User: The target is a DUF1795 domain-containing protein from Mangrovibacter: MKKSTRSEQATEAFTFSVSRSAASIDDKLHDVAASMIRELEESLADFRLNSFEIIDVDGLPAAELFYEFKSDNTPVHQKQTVLLLDDPVMGKKKVCYIGTCVGGYSESDIEQYRKMIRGIRFQHGK
The starting design is an 89-residue minibinder: MDADELFRRVQNALQVILNQIAASGLFGMSLEAMNRRYLRSVREIARLVERRLRRGRRPGRSREYRAYLRALRRLIAFPADVEFYRIRR
Where do they meet?

Advisor: The binder's first helix lies between the target's sheet and a target helix carrying Met36, Glu39 and Leu40. A binder strand also pairs with the target strand running from Phe14 to Arg20, backbone to backbone. All structures and binding effects here come from computation, not measurement. Each variant is compared with the parent, the best design up to that point.

User: What does A22Q+G25D+L26Y+F27M do to the binder?

Advisor: It is predicted to weaken binding, so the starting design remains the parent. Binder Gln22 and Asp25 add hydrogen bonds around target Thr15. However, binder Tyr26 keeps only target Val102 from leucine's broad patch, and Met27 loses phenylalanine's packing. The new polar contacts may not repay those losses.

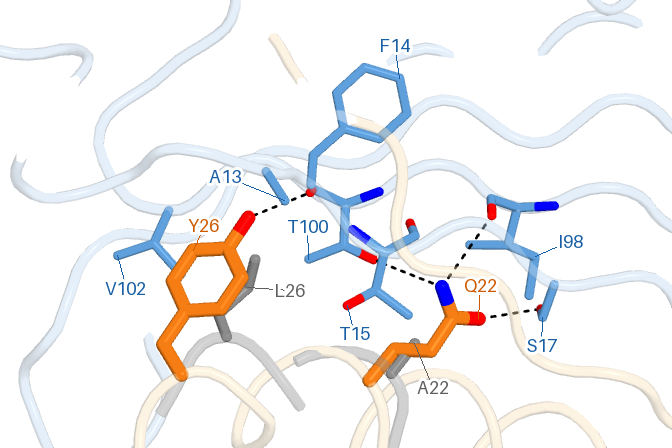
L26Y and A22Q, with old side chains gray, new ones orange, and target residues including Thr15, Thr100 and Val102 blue. The close-ups each come from a single predicted structure, whose polar contacts are dashed; the discussion ignores those that don't recur across predictions.

User: And V16N+L26Y+G28T+E83F?

Advisor: This variant is expected to be a far weaker binder and is dropped. It has no reliable placement on the target, so its contacts are unknown. In the parent, binder Val16 and Leu26 both rest against the target, and disturbing either could contribute.

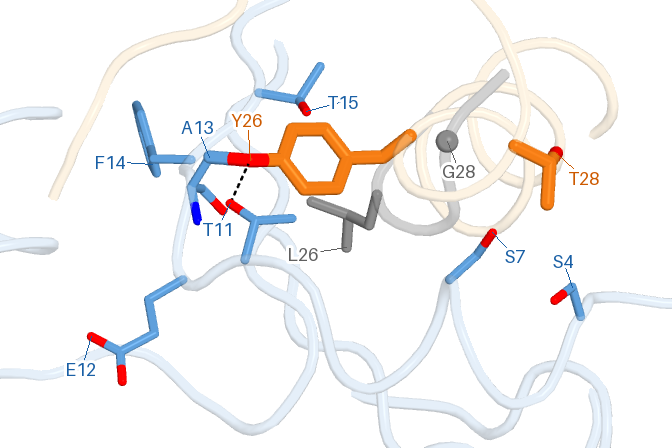
L26Y and G28T near target Ala13, Phe14 and Thr15.

User: What about V16H alone?

Advisor: It is predicted to destabilize the complex severely, and the parent stays. Binder Val16 nestles against target Glu39, Leu40 and Leu44. With histidine there is no trustworthy bound structure, but a larger, polar ring plausibly fits poorly between the helices.

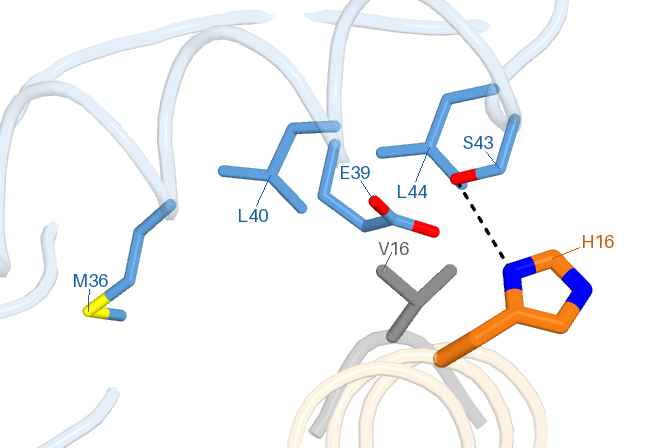
V16H beside target Glu39, Leu40 and Leu44.

User: How does Q15R fare?

Advisor: The variant is predicted to bind far more weakly and is set aside. Binder Gln15 hydrogen-bonds to target Ser19 and lies against Met36 and Cys96. Arginine's placement is uncertain, though its length and charge probably suit this partly hydrophobic spot badly.

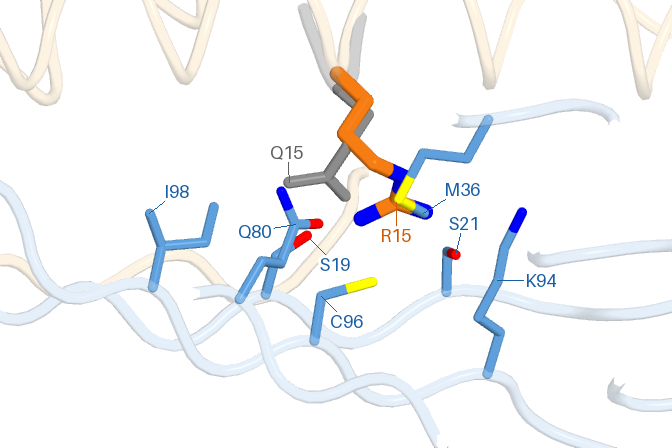
Q15R among target Ser19, Met36, Gln80 and Cys96.

User: What happens with N19V+F27M?

Advisor: The modelled interface improves, and this variant becomes the parent. Binder Asn19 hydrogen-bonds to target Tyr67 and Gln80. Valine gives that up to pack against target Leu40, Leu44 and Phe69, keeping the backbone hydrogen bond to Gln78, while binder Gln15 picks up target Gln80. Binder Met27 retains only target Thr74 from phenylalanine's contacts. Matching a hydrophobic patch with valine seems the likelier benefit, though neither swap is tested alone.

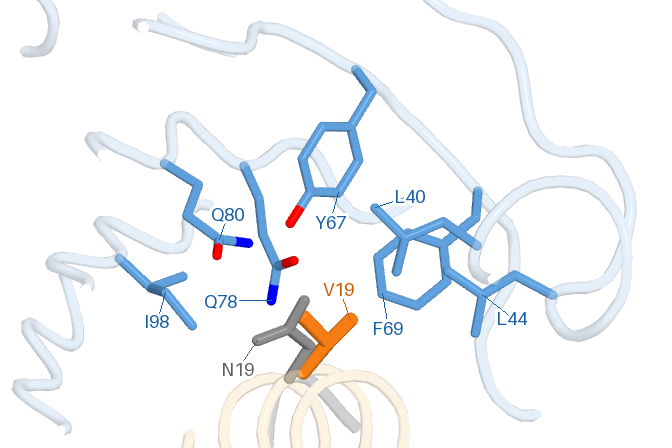
N19V among target Leu40, Leu44, Tyr67 and Phe69.

User: What does L26A do?

Advisor: It is predicted to strengthen binding and is carried forward. Binder Leu26 touches target Ala13, Thr100, Cys101 and Val102. Alanine keeps only Thr100, but its backbone now hydrogen-bonds to target Thr15, and binder Met27 reaches target Ser71. A small side chain may let this end of the helix settle closer, outweighing a lost salt bridge between binder Asp81 and target Arg20.

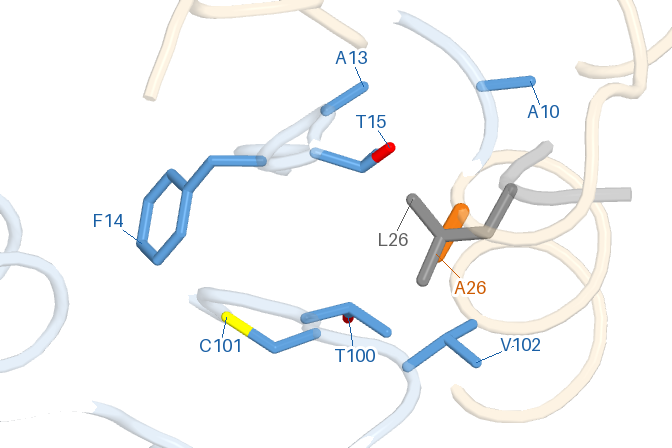
L26A near target Thr15, Thr100 and Val102.

User: And M27L+D81E+V82E+I87Q?

Advisor: The modelled interface deteriorates, so the parent is unchanged. Binder Gln87 keeps its strand pairing and hydrogen-bonds to target Gln112, but loses isoleucine's packing against target Phe14 and Met116. Binder Glu81 loses the backbone pairing with target Arg20. These losses may outweigh gains such as binder Glu82 bonding to target Ser19 and binder Leu27 reaching target Val102.

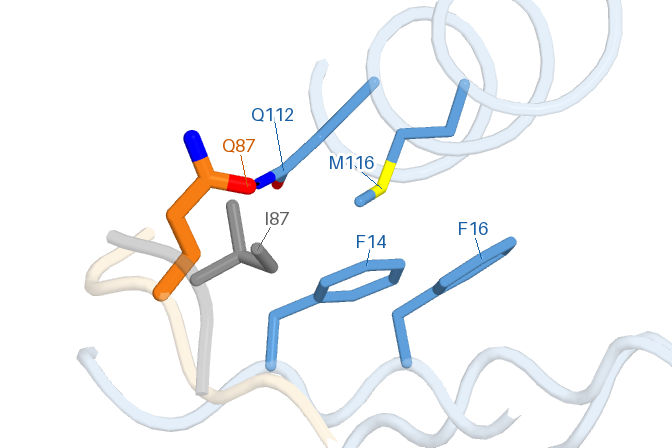
I87Q beside target Phe14, Gln112 and Met116.

User: What about D4Q?

Advisor: Predicted binding is about the same, and the swap is not kept. Binder Asp4 only grazes target Ser24, and glutamine finds no lasting partner, so little seems to be at stake here.

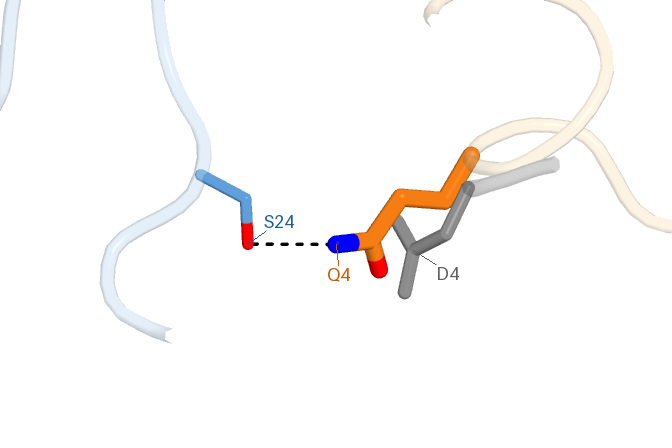
D4Q near target Ser24.

User: How does F7I+A22Y+A23Y+G25S turn out?

Advisor: It is predicted to weaken binding greatly and is discarded. No dependable bound arrangement emerges. Binder Ala22 and Ala23 face the target's sheet, the latter against target Phe69 and Val76, so tyrosines there may prop the helix away.

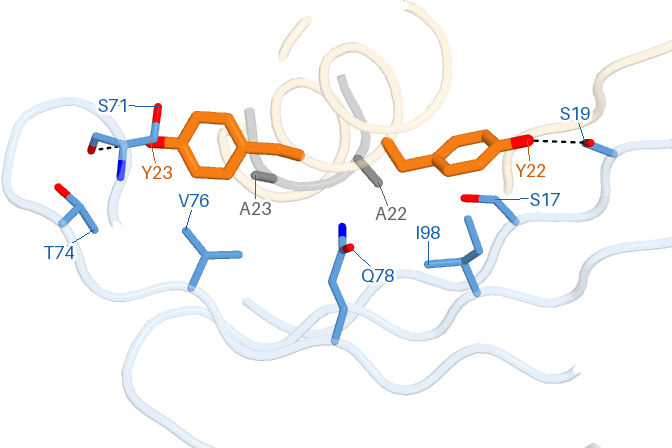
A23Y and A22Y facing target Ser17, Val76, Gln78 and Ile98.

User: And N12M+V16S+A23E+F78M?

Advisor: This is expected to be a much weaker binder, so the parent stands. The complex is too uncertain to read contacts from. One possible cost is the charge of binder Glu23 beside hydrophobic target Phe69 and Val76, but the other swaps also alter interface residues.

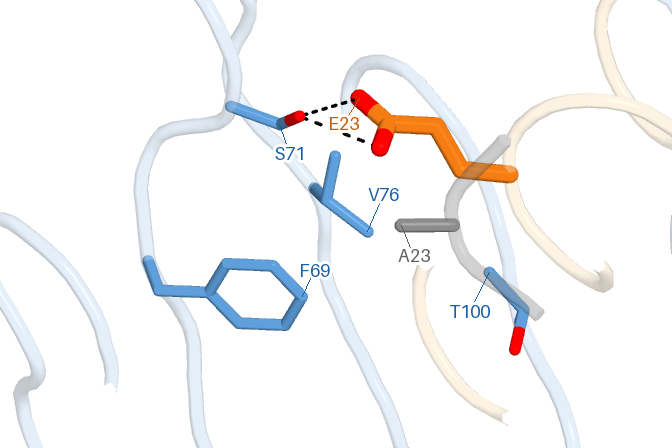
A23E near target Phe69, Ser71 and Val76.

User: What comes of R9A+Q20I+M27R+R37A?

Advisor: The modelled interface holds about level, and the parent is retained. Binder Arg27 adds a salt bridge to target Asp72, while binder Ile20 touches target Leu44 as glutamine does. Binder positions 9 and 37 have no persistent target contact before or after. The salt bridge may gain little over leaving those charges in water.

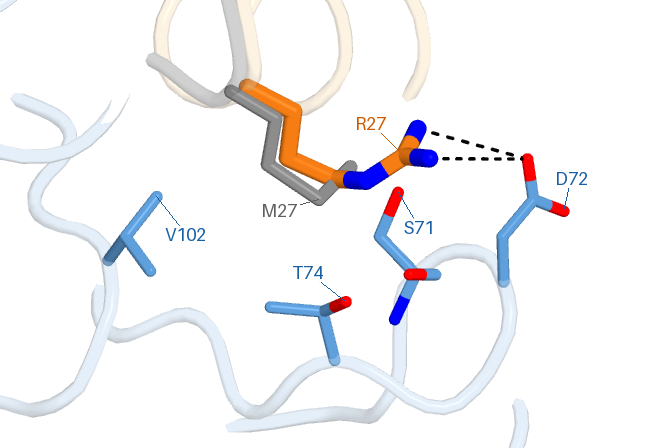
M27R beside target Ser71, Asp72 and Thr74.

User: What about R89Y?

Advisor: The variant is predicted to bind about as tightly as the parent and is not adopted. Binder Arg89 forms a salt bridge with target Asp109 and lies along Glu12 to Phe14. Tyrosine hydrogen-bonds to Asp109 instead and leans on target Phe14, Ser108 and Gln112, apparently an even trade.

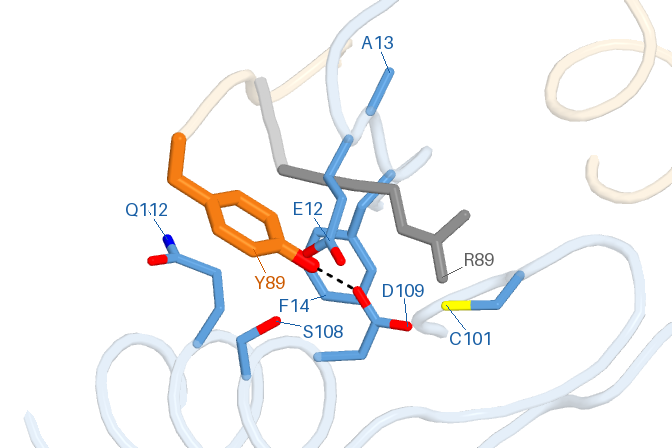
R89Y among target Phe14, Asp109 and Gln112.

User: And F78H?

Advisor: The predicted stability of the complex hardly changes, so binder Phe78 stays. Histidine loses its packing against target Ser21 and Ala22, while binder Arg89 gains backbone pairing with target Glu12. Either that packing matters little or the gain offsets it.

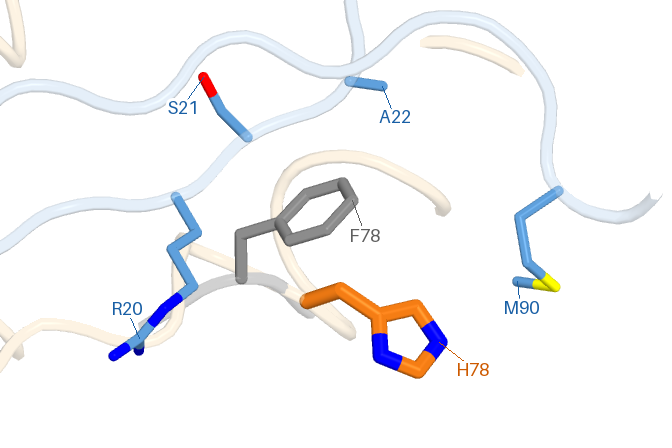
F78H near target Ser21, Ala22 and Met90.

User: What does N12D+A13R+Q15N+V16A do?

Advisor: It is predicted to stabilize the complex, making this the new parent. Where binder Ala13 has no partner, Arg13 forms a salt bridge with target Glu39 and a hydrogen bond with Ser43. Binder Asp12 preserves the bond to target Ser35. The shorter binder Asn15 keeps target Met36 and Gln80 but releases Ser19 and Cys96, and binder Ala16 only brushes the helix that valine rests on.

Elsewhere, binder Val19 reaches target Tyr67, binder Arg74 bonds to target Ser24, and binder Asp81 regains its salt bridge with target Arg20. Smaller inward-facing residues with a charge pair alongside may seat the helix better, but no single swap can take the credit.

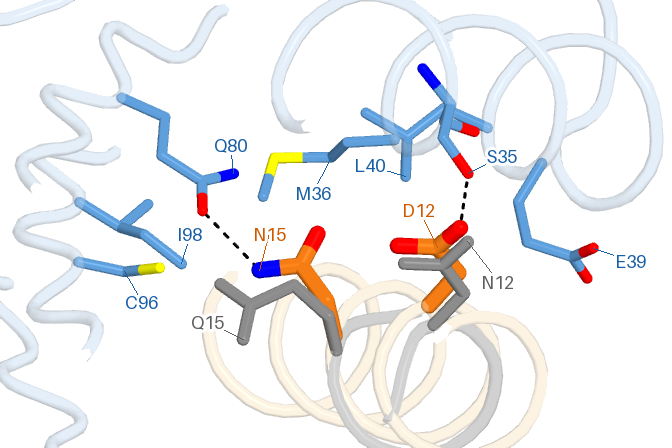
Q15N and N12D near target Ser35, Met36, Glu39 and Gln80.

User: How about A23M+F84I?

Advisor: The modelled interface deteriorates sharply, and neither swap is kept. Binder Met23 touches target Ser71 and Val76 but loses alanine's contact with Phe69. Binder Ile84 barely reaches target Ser17, where phenylalanine packs. The contacts just gained by binder Val19, Arg74 and Asp81 also vanish, suggesting that the binder shifts as a whole.

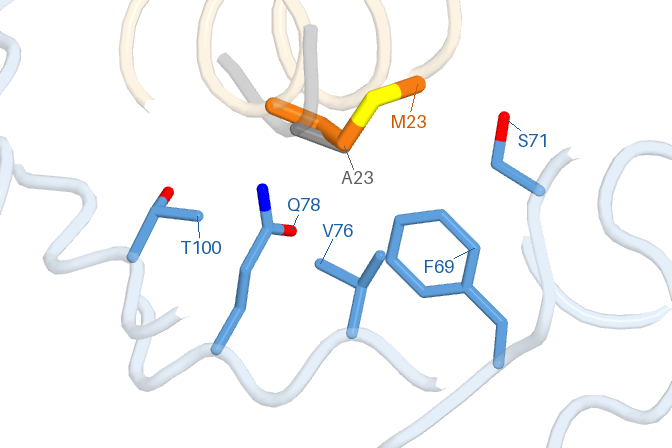
A23M among target Phe69, Ser71 and Val76.

User: And R8D+D12V+L18Y+R86Q?

Advisor: This variant is predicted to bind more weakly, leaving the parent in place. Binder Arg8 forms a salt bridge with target Asp27, whereas Asp8 puts like charges together. Binder Val12 loses the hydrogen bond to target Ser35. Binder Tyr18 keeps target Ile98 and adds hydrogen bonds along the sheet, while binder Gln86 moves from target Ala13 to Thr15. The repulsion and lost polar contacts may outweigh whatever tyrosine offers.

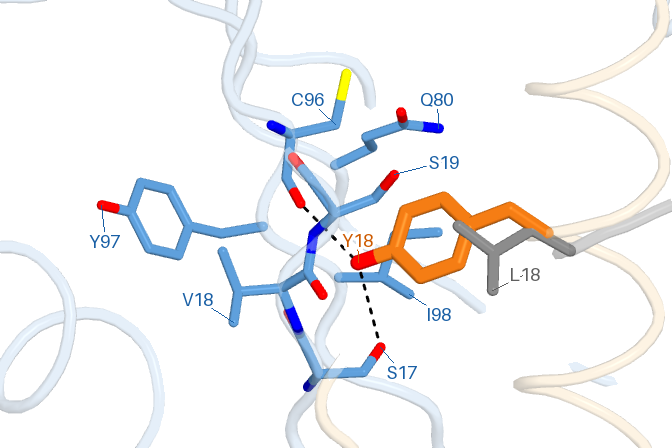
L18Y beside target Ser17, Ser19, Cys96 and Ile98.

User: What happens with D12I+R13Y+G28N+D81L?

Advisor: It is predicted to destabilize the complex and is dropped. Binder Tyr13 and Leu81 forfeit the salt bridges to target Glu39 and Arg20, respectively. Binder Ile12 gains packing against target Met36 but cannot hydrogen-bond to Ser35, and binder position 28 stays out of contact. Hydrophobic side chains seem poor substitutes for these polar pairings.

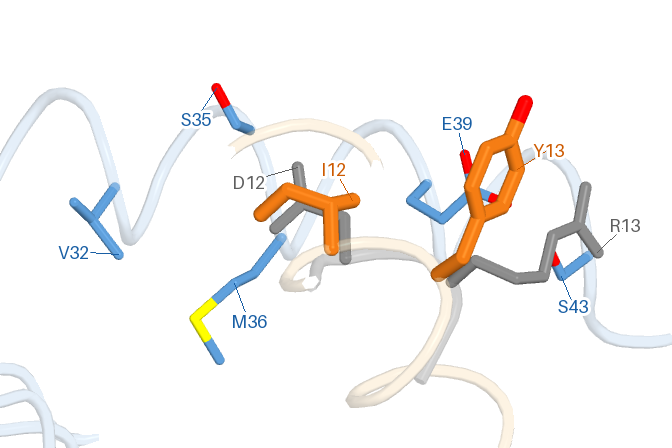
D12I and R13Y near target Ser35, Met36, Glu39 and Ser43.

User: What about F7L+R88P?

Advisor: It is expected to be about as strong a binder as the parent, which stays. Binder Leu7 loosens phenylalanine's contact with target Ala22, and binder Pro88 loses a backbone hydrogen bond to target Gln112. These contacts, at opposite ends of the site, appear to contribute little.

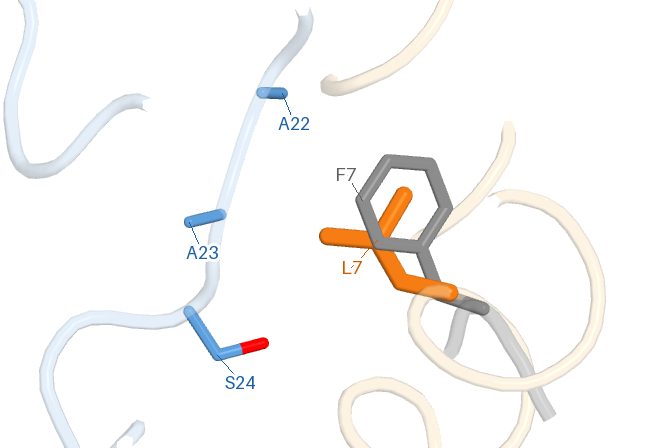
F7L beside target Ala22 and Ser24.

User: And R86H?

Advisor: Predicted binding is essentially unchanged, and the swap is left out. Binder Arg86 rests on target Ala13, whereas histidine hydrogen-bonds to target Thr15, seemingly a contact of similar worth.

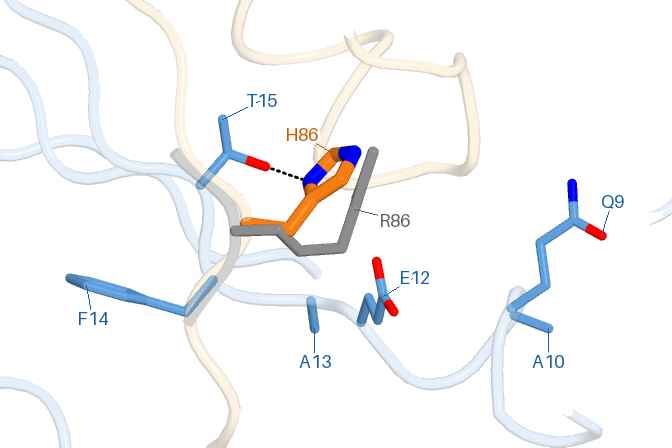
R86H near target Ala13 and Thr15.

User: Which design is best overall?

Advisor: The one carrying N12D+A13R+Q15N+V16A+N19V+L26A+F27M. It is predicted to bind far more tightly than the starting design, and its interface is modelled with confidence.
Its sequence is: MDADELFRRVQDRLNAILVQIAASGAMGMSLEAMNRRYLRSVREIARLVERRLRRGRRPGRSREYRAYLRALRRLIAFPADVEFYRIRR

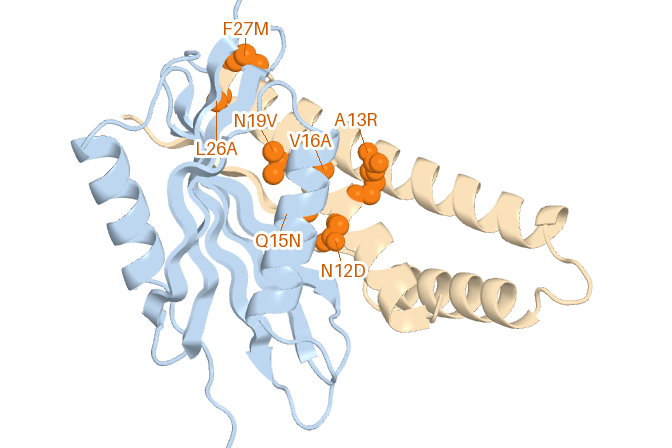
The final complex, with the target pale blue, the binder pale orange, and side chains that differ from the start as orange spheres.

User: What does this target want from a binder?

Advisor: The predictions favor a helix with compact side chains facing the target. That means valine at binder position 19, against target Leu40, Leu44, Tyr67 and Phe69, with asparagine at binder position 15 and alanine at 16, 23 and 26. Only the gain from Ala26 is isolated by a single swap.

Along the helix's flank, they favor complementary polar groups: binder Arg8, Asp12 and Arg13 opposite target Asp27, Ser35 and Glu39, respectively. They also favor an intact strand pairing, with binder Asp81 beside target Arg20 and hydrophobic binder Ile87 against target Phe14 and Met116. Binder positions 4, 7, 78, 86, 88 and 89 tolerate the swaps seen there in otherwise little-changed designs.

The clearest things to avoid in the binder are arginine at 15 and histidine at 16. Combined swaps also argue, less directly, against bulk at 22, 23 and 26, a negative charge at 8, and hydrophobic replacements at 12, 13 and 81. Across these predictions, a close fit seems to matter more than extra contacts from a bigger side chain.